Q: The target is a Pseudomonas histidine kinase, possibly a single domain of it: MTSQRQDLSQQWLALLNDERALLLHAGQHHKKLVDEANALHRAQIINQAELGDLLEQADGALAYAVEALLDEGYGE

The starting nanobody, numbered sequentially, is: QVQLQESGGGLVQAGGSLRLSCAASGNTSSIFFMGWYRQAPGKEREFVAGIYDGAIKYADSVKGRFTISRDNAKNTVYLQMNSLKPEDTAVYYCAALDDDYGTAYWGQGTQVTVSS

Predicted structure:
């Protein structure tokens, strides 16, 4: 139980930190982060407060991606 | 390909209001971000407001004065600017991001001038 929780939480964080996937398909990657965080909550791997924290991190990743992508396309 | 066309800029007295529009045309089905940036002479372009797939953010300098909204049926984003200050004087640019390899689109800009 605790080992499975640690493994699944680390997998989600690895997904969050996958900058290449995020910048290639930011909207889809954000949706995947949200969907998988909700799945962890439905499976009772994380509680509601932890879900809120993961969703806030997913939203932060999306905002980061938007600024990075607009800087690359600046003036086009 | 997506094209963005801003409108609604102009000259207004301090304390006044303007509403900017940005109409998106072309293949807009994968747009996940639309927002507004502004650039004053001699300054870097700065974020004003954006819609991130339903979530909304504002720059601190415009919170409570500006409101961003989207009409999905018209593929148009609006910026309602109230309580305008001379510091808001800038060219305002509409920006959009396509979720397919993060292609960025920019409008040509619309001038907003706030006189004291």
């Amino acid at each position: 139980m605790t080992s499975q929780r640690q493994d699944l939480s680390q997998q989600w964080l690895a997904l969050l930190n996958d900058e290449r996937a995020l910048l290639l398909h930011a909207g889809q990657h954000h949706k995947k982060l949200v969907d998988e965080a909700n799945a962890l909550h439905r499976a009772q791997i994380i509680n509601q407060a932890e879900l809120g924290d993961l969703l806030e991190q997913a939203d932060g990743a999306l905002a980061y991606a938007v600024e990075a992508l607009l800087d690359e396309g600046y003036g086009e | 390909q997506v094209q963005l066309q801003e409108s609604g800029g102009g000259l207004v007295q301090a304390g006044g209001s303007l509403r900017l529009s940005c109409a998106a045309s072309g293949n807009t089905s994968s747009i996940f971000f639309m927002g507004w940036y502004r650039q004053a002479p001699g300054k870097e372009r700065e974020f004003v407001a954006g819609i991130y797939d339903g979530a909304i953010k504002y720059a601190d300098s415009v919170k409570g004065r500006f409101t961003i909204s989207r009409d999905n049926a018209k593929n148009t984003v609006y910026l309602q600017m109230n309580s305008l200050k001379p510091e808001d004087t800038a060219v305002y640019y509409c920006a959009a991001l396509d979720d397919d390899y993060g292609t960025a689109y920019w409008g040509q800009g619309t001038q907003v001038t706030v006189s004291s």

A: Every structure and binding effect here is a computational prediction, not a measurement.

Q: True or false: the binder edits F to L at position 33, A to T at 96, L to P at 97 and D to P at 99 would boost affinity.

A: False; predicted affinity falls sharply, and no reliable pose emerges. In CDR3, the parent's L97 rests against target V66, L69 and L70, while D99 hydrogen-bonds to the backbone of target A26, G27 and Q28. Prolines may distort this loop and cannot replace D99's carboxylate.

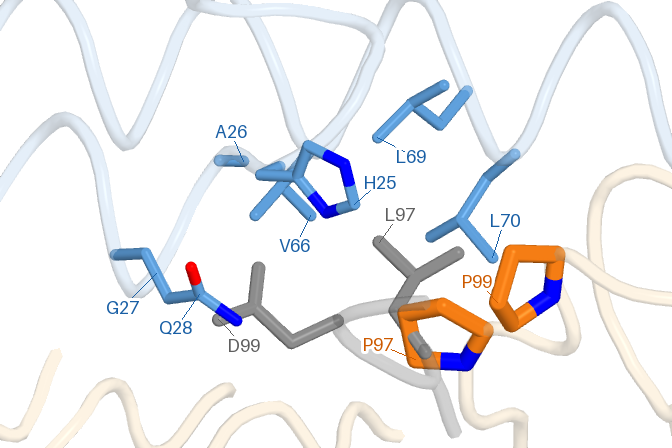
Binder edits D99P and L97P on the parent's pose near target H25–Q28 and L70, with old side chains gray, new ones orange and target residues blue. Only one of the repeated predictions is pictured each time, with dashes for its possible hydrogen bonds; some don't hold up in repeat predictions, and the text doesn't count them.

Q: Predict the effect on engagement of K to E at 57, L to V at 97 and G to L at 102.

A: Probably much weaker engagement, with no dependable pose. In CDR2, K57 only grazes target A63, but glutamate brings negative charge toward an acidic helix. Leucine at 102 could also crowd CDR3.

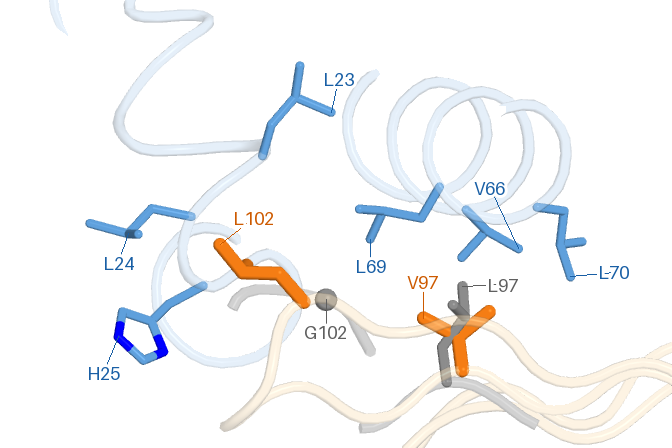
L97V and G102L near target L23, L24, V66 and L70.

Q: Is the variant with Y to V at 52, L to D at 97, D to N at 99 and G to Q at 102 stronger or weaker?

A: Much weaker, by prediction, and it finds no convincing placement. Aspartate at 97 would bury a charge among target leucines, while valine shrinks the CDR2 side chain covering target L62, A63 and V66.

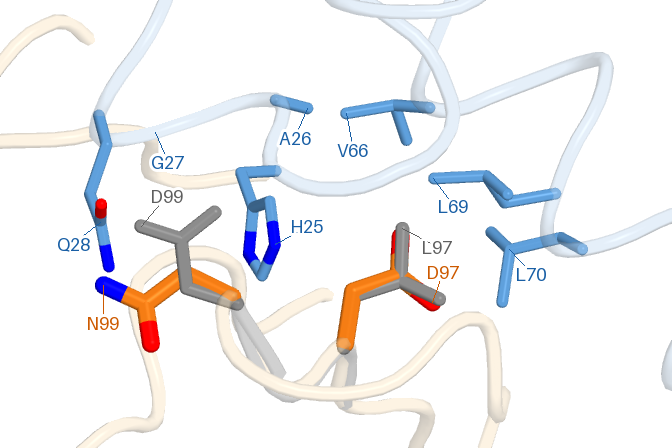
D99N and L97D on the parent's pose near target H25–Q28 and L70.

Q: Would F to V at 33, Y to I at 52, Y to Q at 101 and G to M at 102 make a stronger or weaker candidate?

A: Far weaker, it seems; the modelled pose is unreliable. The parent's aromatic rings at 33, 52 and 101 meet target L70, V66 and L24 respectively, and losing them together may strip too much hydrophobic contact.

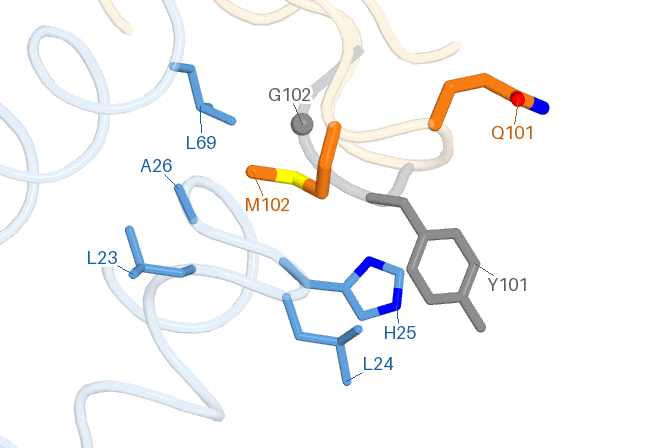
G102M and Y101Q near target L23, L24 and L69.

Q: Are Y to W at 52 and Y to M at 101 gain-of-affinity edits?

A: No, together they reduce predicted affinity. W52 keeps target L62 and A63 but loses V66, despite its size. M101 lacks the tyrosine's packing and backbone hydrogen bond with target L24.

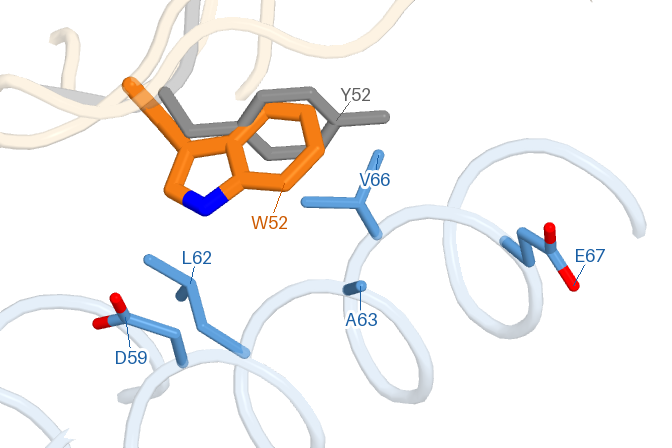
Y52W near target L62, A63 and V66.

Q: True or false: relative to the parent, F to G at 32 and D to Q at 99 would favor binding.

A: False; they are predicted to disfavor it heavily, leaving no credible pose. Glycine removes the CDR1 ring that bridges target A26, G27, L62 and V66. Glutamine, longer and neutral, probably fits D99's hydrogen-bonding site poorly.

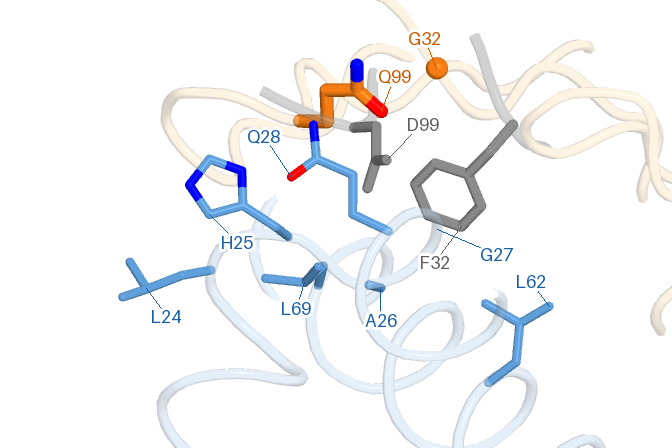
D99Q and F32G near target H25–Q28 and L62.

Q: True or false: F to Y at 32, Y to L at 52, K to T at 57 and A to T at 104 would raise affinity.

A: False; computed affinity drops steeply, and placement is uncertain. Hydroxyls at 32 and 104 may suit their nonpolar surroundings badly, as the parent's F32 meets target L62 and A104 meets target L70.

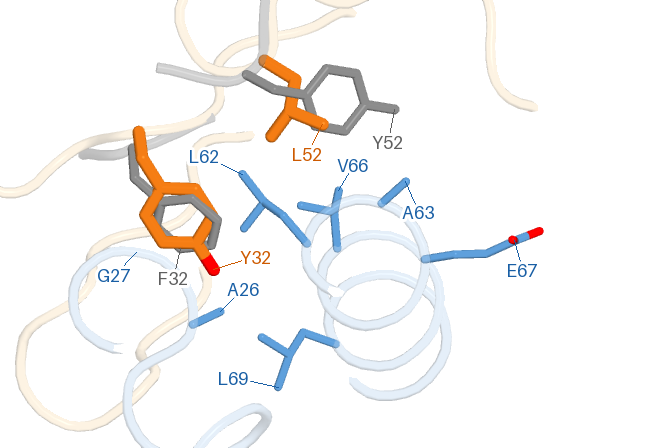
F32Y and Y52L near target A26, L62 and V66.

Q: Predict the consequence of F to Y at 33, Y to R at 101 and G to P at 102.

A: Probably little change in engagement, so the parent stays. Y33 keeps target V66 but loses L70, and R101 lets go of target L24. P102 gains contact with target Y74, which may offset the losses.

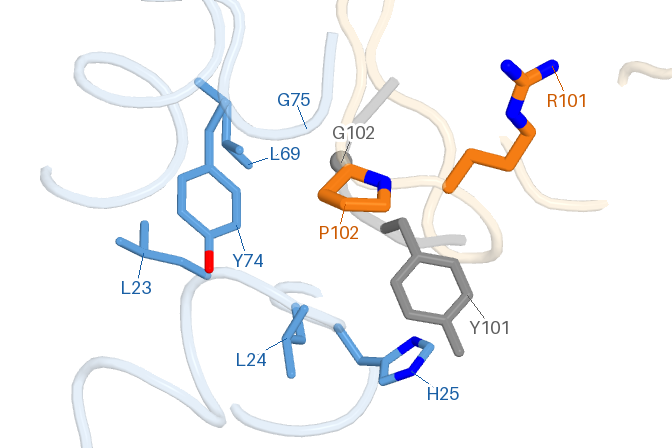
G102P and Y101R near target L24 and Y74.

Q: Is the variant with Y to P at 52, L to R at 97, D to I at 99 and D to N at 100 stronger or weaker?

A: Far weaker in the prediction, with no trustworthy pose. Arginine at 97 would push charge into the target's L69–L70 patch, and isoleucine at 99 has no side-chain hydrogen bonds to offer.

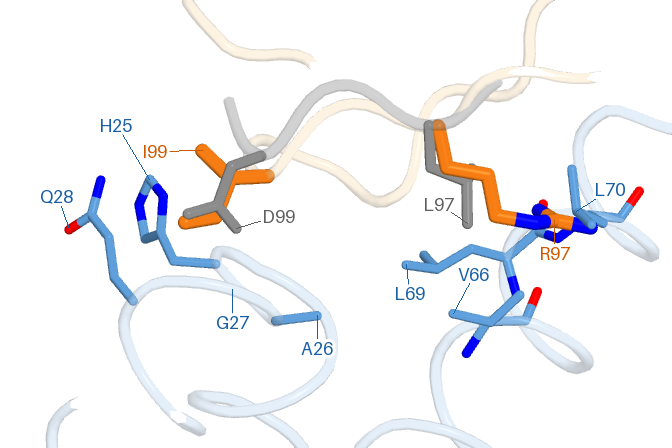
D99I and L97R on the parent's pose near target H25–Q28 and L70.

Q: Would G to R at 54 and K to R at 57 make a stronger or weaker candidate?

A: Stronger, the models suggest, and this becomes the parent. G54 had no lasting contact, whereas R54 lies against target H30 and forms a salt bridge with target D59. R57 settles onto target A63. Extending CDR2 toward the acidic helix plausibly explains the gain.

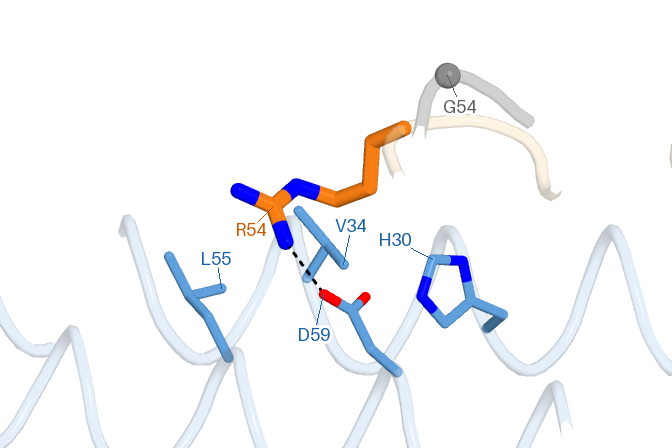
G54R near target H30, V34, L55 and D59, with the earlier binder overlaid on the variant's pose.

Q: Do R to F at 54 and D to Y at 99 give a gain in affinity?

A: No, predicted affinity plunges and the pose becomes doubtful. Phenylalanine cannot pair with target D59, and tyrosine is probably too bulky for D99's place against the target backbone.

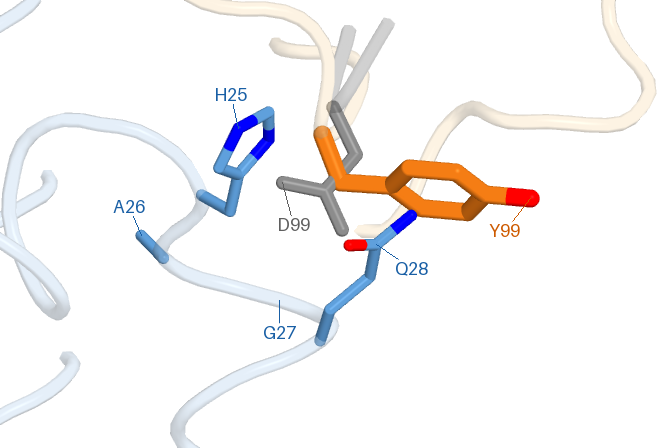
D99Y near target H25–Q28.

Q: True or false: Y to T at 52, A to I at 55, D to Y at 100 and T to S at 103 would favor binding.

A: True, as modelled, and all are carried forward. T52 retains only target L62, while I55 presses on target D59, which alanine just brushed. Y100 skims target H25, and S103 makes no lasting contact. These small shifts don't clearly explain the gain.

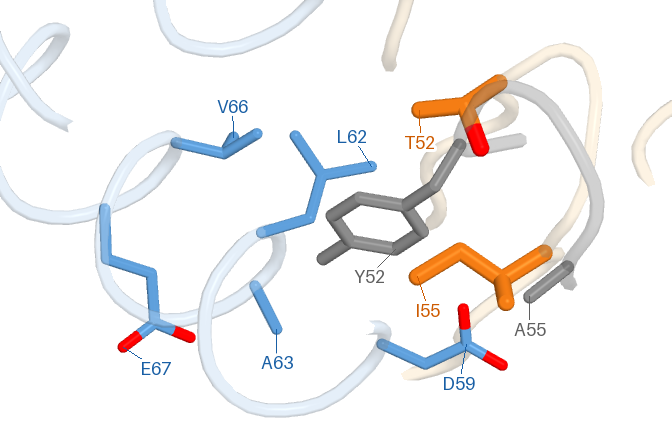
Y52T and A55I near target D59, L62 and V66.

Q: True or false: L to V at 97, G to P at 102 and S to Y at 103 would boost affinity.

A: True, predicted affinity rises, making this the parent. The pose shifts, and V97 gives up target V66 but keeps L69 and L70. Previously unengaged positions join in: P102 forms a backbone hydrogen bond with target G75, and Y103 nestles against target L24, L69 and Y74 while bonding to L24's backbone. Framework Y37 also bonds to target E67. V97 appeared in a much weaker variant earlier, so context probably matters.

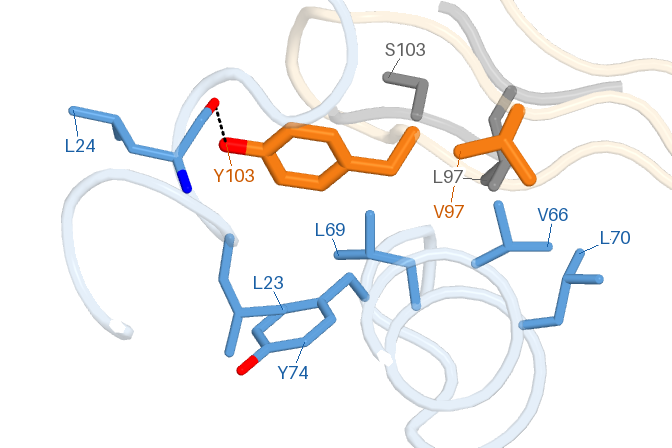
L97V and S103Y near target L24, L69, L70 and Y74.

Q: Predict the consequence of F to M at 33, Y to W at 101 and P to S at 102.

A: Probably much weaker engagement, without a settled pose. In the parent, F33 touches target V66 and Y101 now touches target Y74. Reshaping both while removing proline's rigidity may undo the fit.

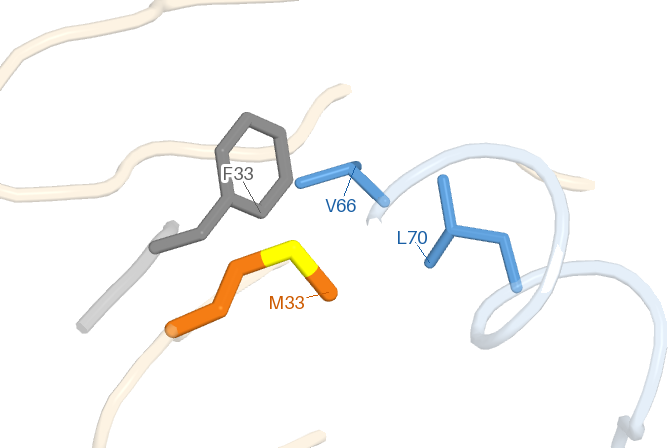
F33M near target V66 and L70.

Q: Is the variant with I to H at 55, D to Y at 99 and Y to H at 103 stronger or weaker?

A: Much weaker, as computed, and no pose is convincing. D99's carboxylate is gone again, and the smaller, more polar histidine may fill Y103's niche between target L24 and L69 poorly.

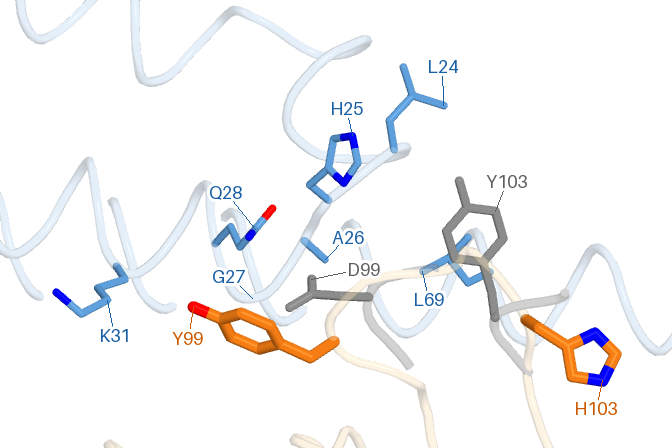
D99Y and Y103H near target L24–Q28 and L69.

Q: Would V to L at 97 and Y to D at 100 make a stronger or weaker candidate?

A: Far weaker, by prediction, although both restore starting residues. L97 regains target V66, but D100 loses the tyrosine's contact with target H25 and hydrogen bond to Q28. The Y37 bond to target E67 also disappears, suggesting that the shifted pose no longer suits this pair.

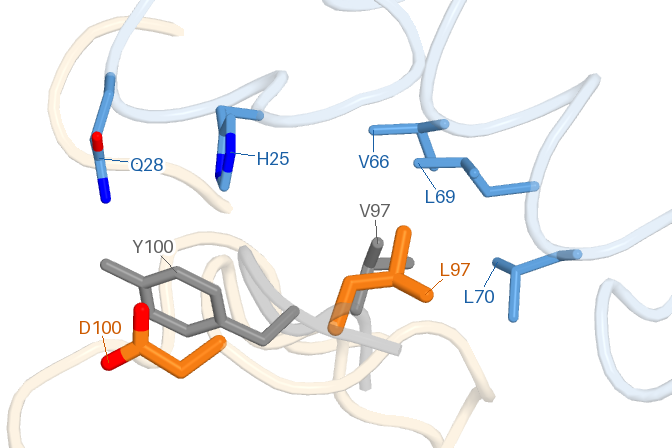
V97L and Y100D near target H25, Q28, V66 and L70.

Q: Are F to Y at 33, R to T at 54, P to G at 102 and Y to K at 103 gain-of-affinity edits?

A: No, they greatly reduce predicted affinity. Y33 still meets target V66, but T54 loses the salt bridge to target D59, G102 drops the bond to target G75, and K103 leaves the hydrophobic niche. Both CDR2 and CDR3 appear to loosen.

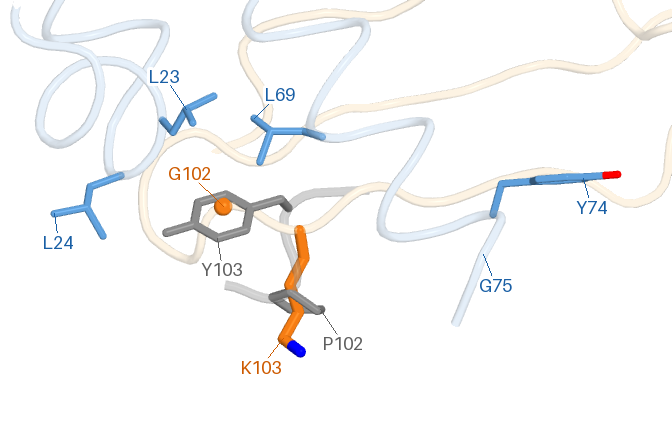
Y103K and P102G near target L24, L69, Y74 and G75.

Q: True or false: T to E at 52 and A to M at 96 would favor binding.

A: False; they are expected to disfavor it. E52 adds target A63 and V66 to L62, but places a charge on a nonpolar patch, which may outweigh the extra contact. R54 slips off target H30, V34 and L55. M96, like alanine, only grazes target L70.

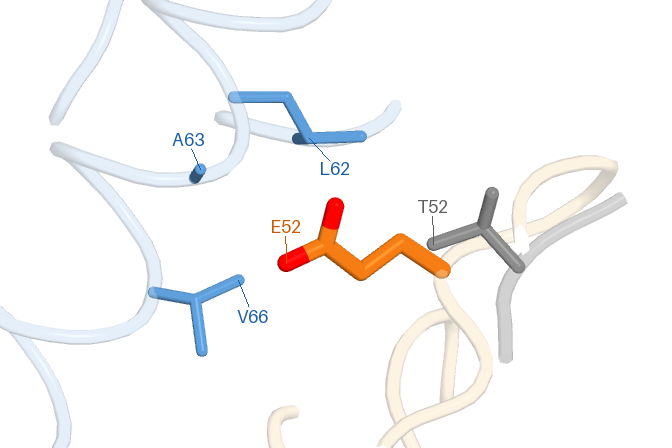
T52E near target L62, A63 and V66.

Q: Which design is best overall?

A: The parent carrying T52, R54, I55, R57, V97, Y100, P102 and Y103. It is predicted to bind far better than the start, with a confidently modelled interface.

Its sequence is: QVQLQESGGGLVQAGGSLRLSCAASGNTSSIFFMGWYRQAPGKEREFVAGITDRIIRYADSVKGRFTISRDNAKNTVYLQMNSLKPEDTAVYYCAAVDDYYPYAYWGQGTQVTVSS

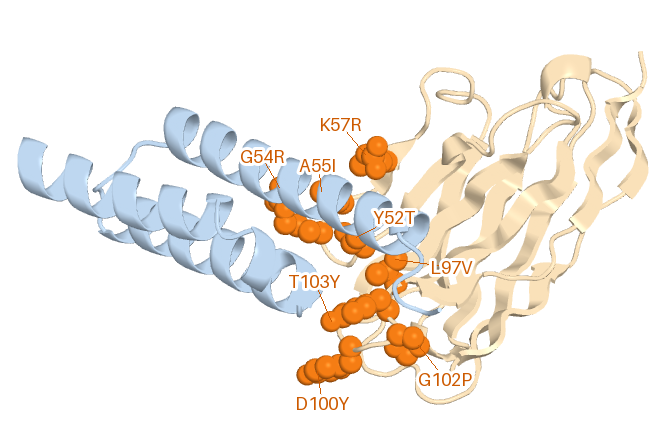
The final complex, with the target pale blue, the binder pale orange and side chains that differ from the start as orange spheres.

Q: What does this target want from a binder?

A: The predictions favor nonpolar cover for target L62, V66, L69 and L70, supplied by binder F32, F33, V97, A104 and framework W106, with Y37 bonding to target E67. They favor aspartate at 99, apparently capping the target helix that begins at A26; every variant replacing it fares far worse. They also favor arginine at 54 for target D59, tyrosine at 100 for H25 and Q28, and a rigid P102 beside an aromatic Y103 for the target's L24, L69 and Y74 niche.

They argue against charge at 52 or 97, glycine at 32, and giving up R54 or Y103. Because the edits always come in groups, these single-position preferences remain inferences.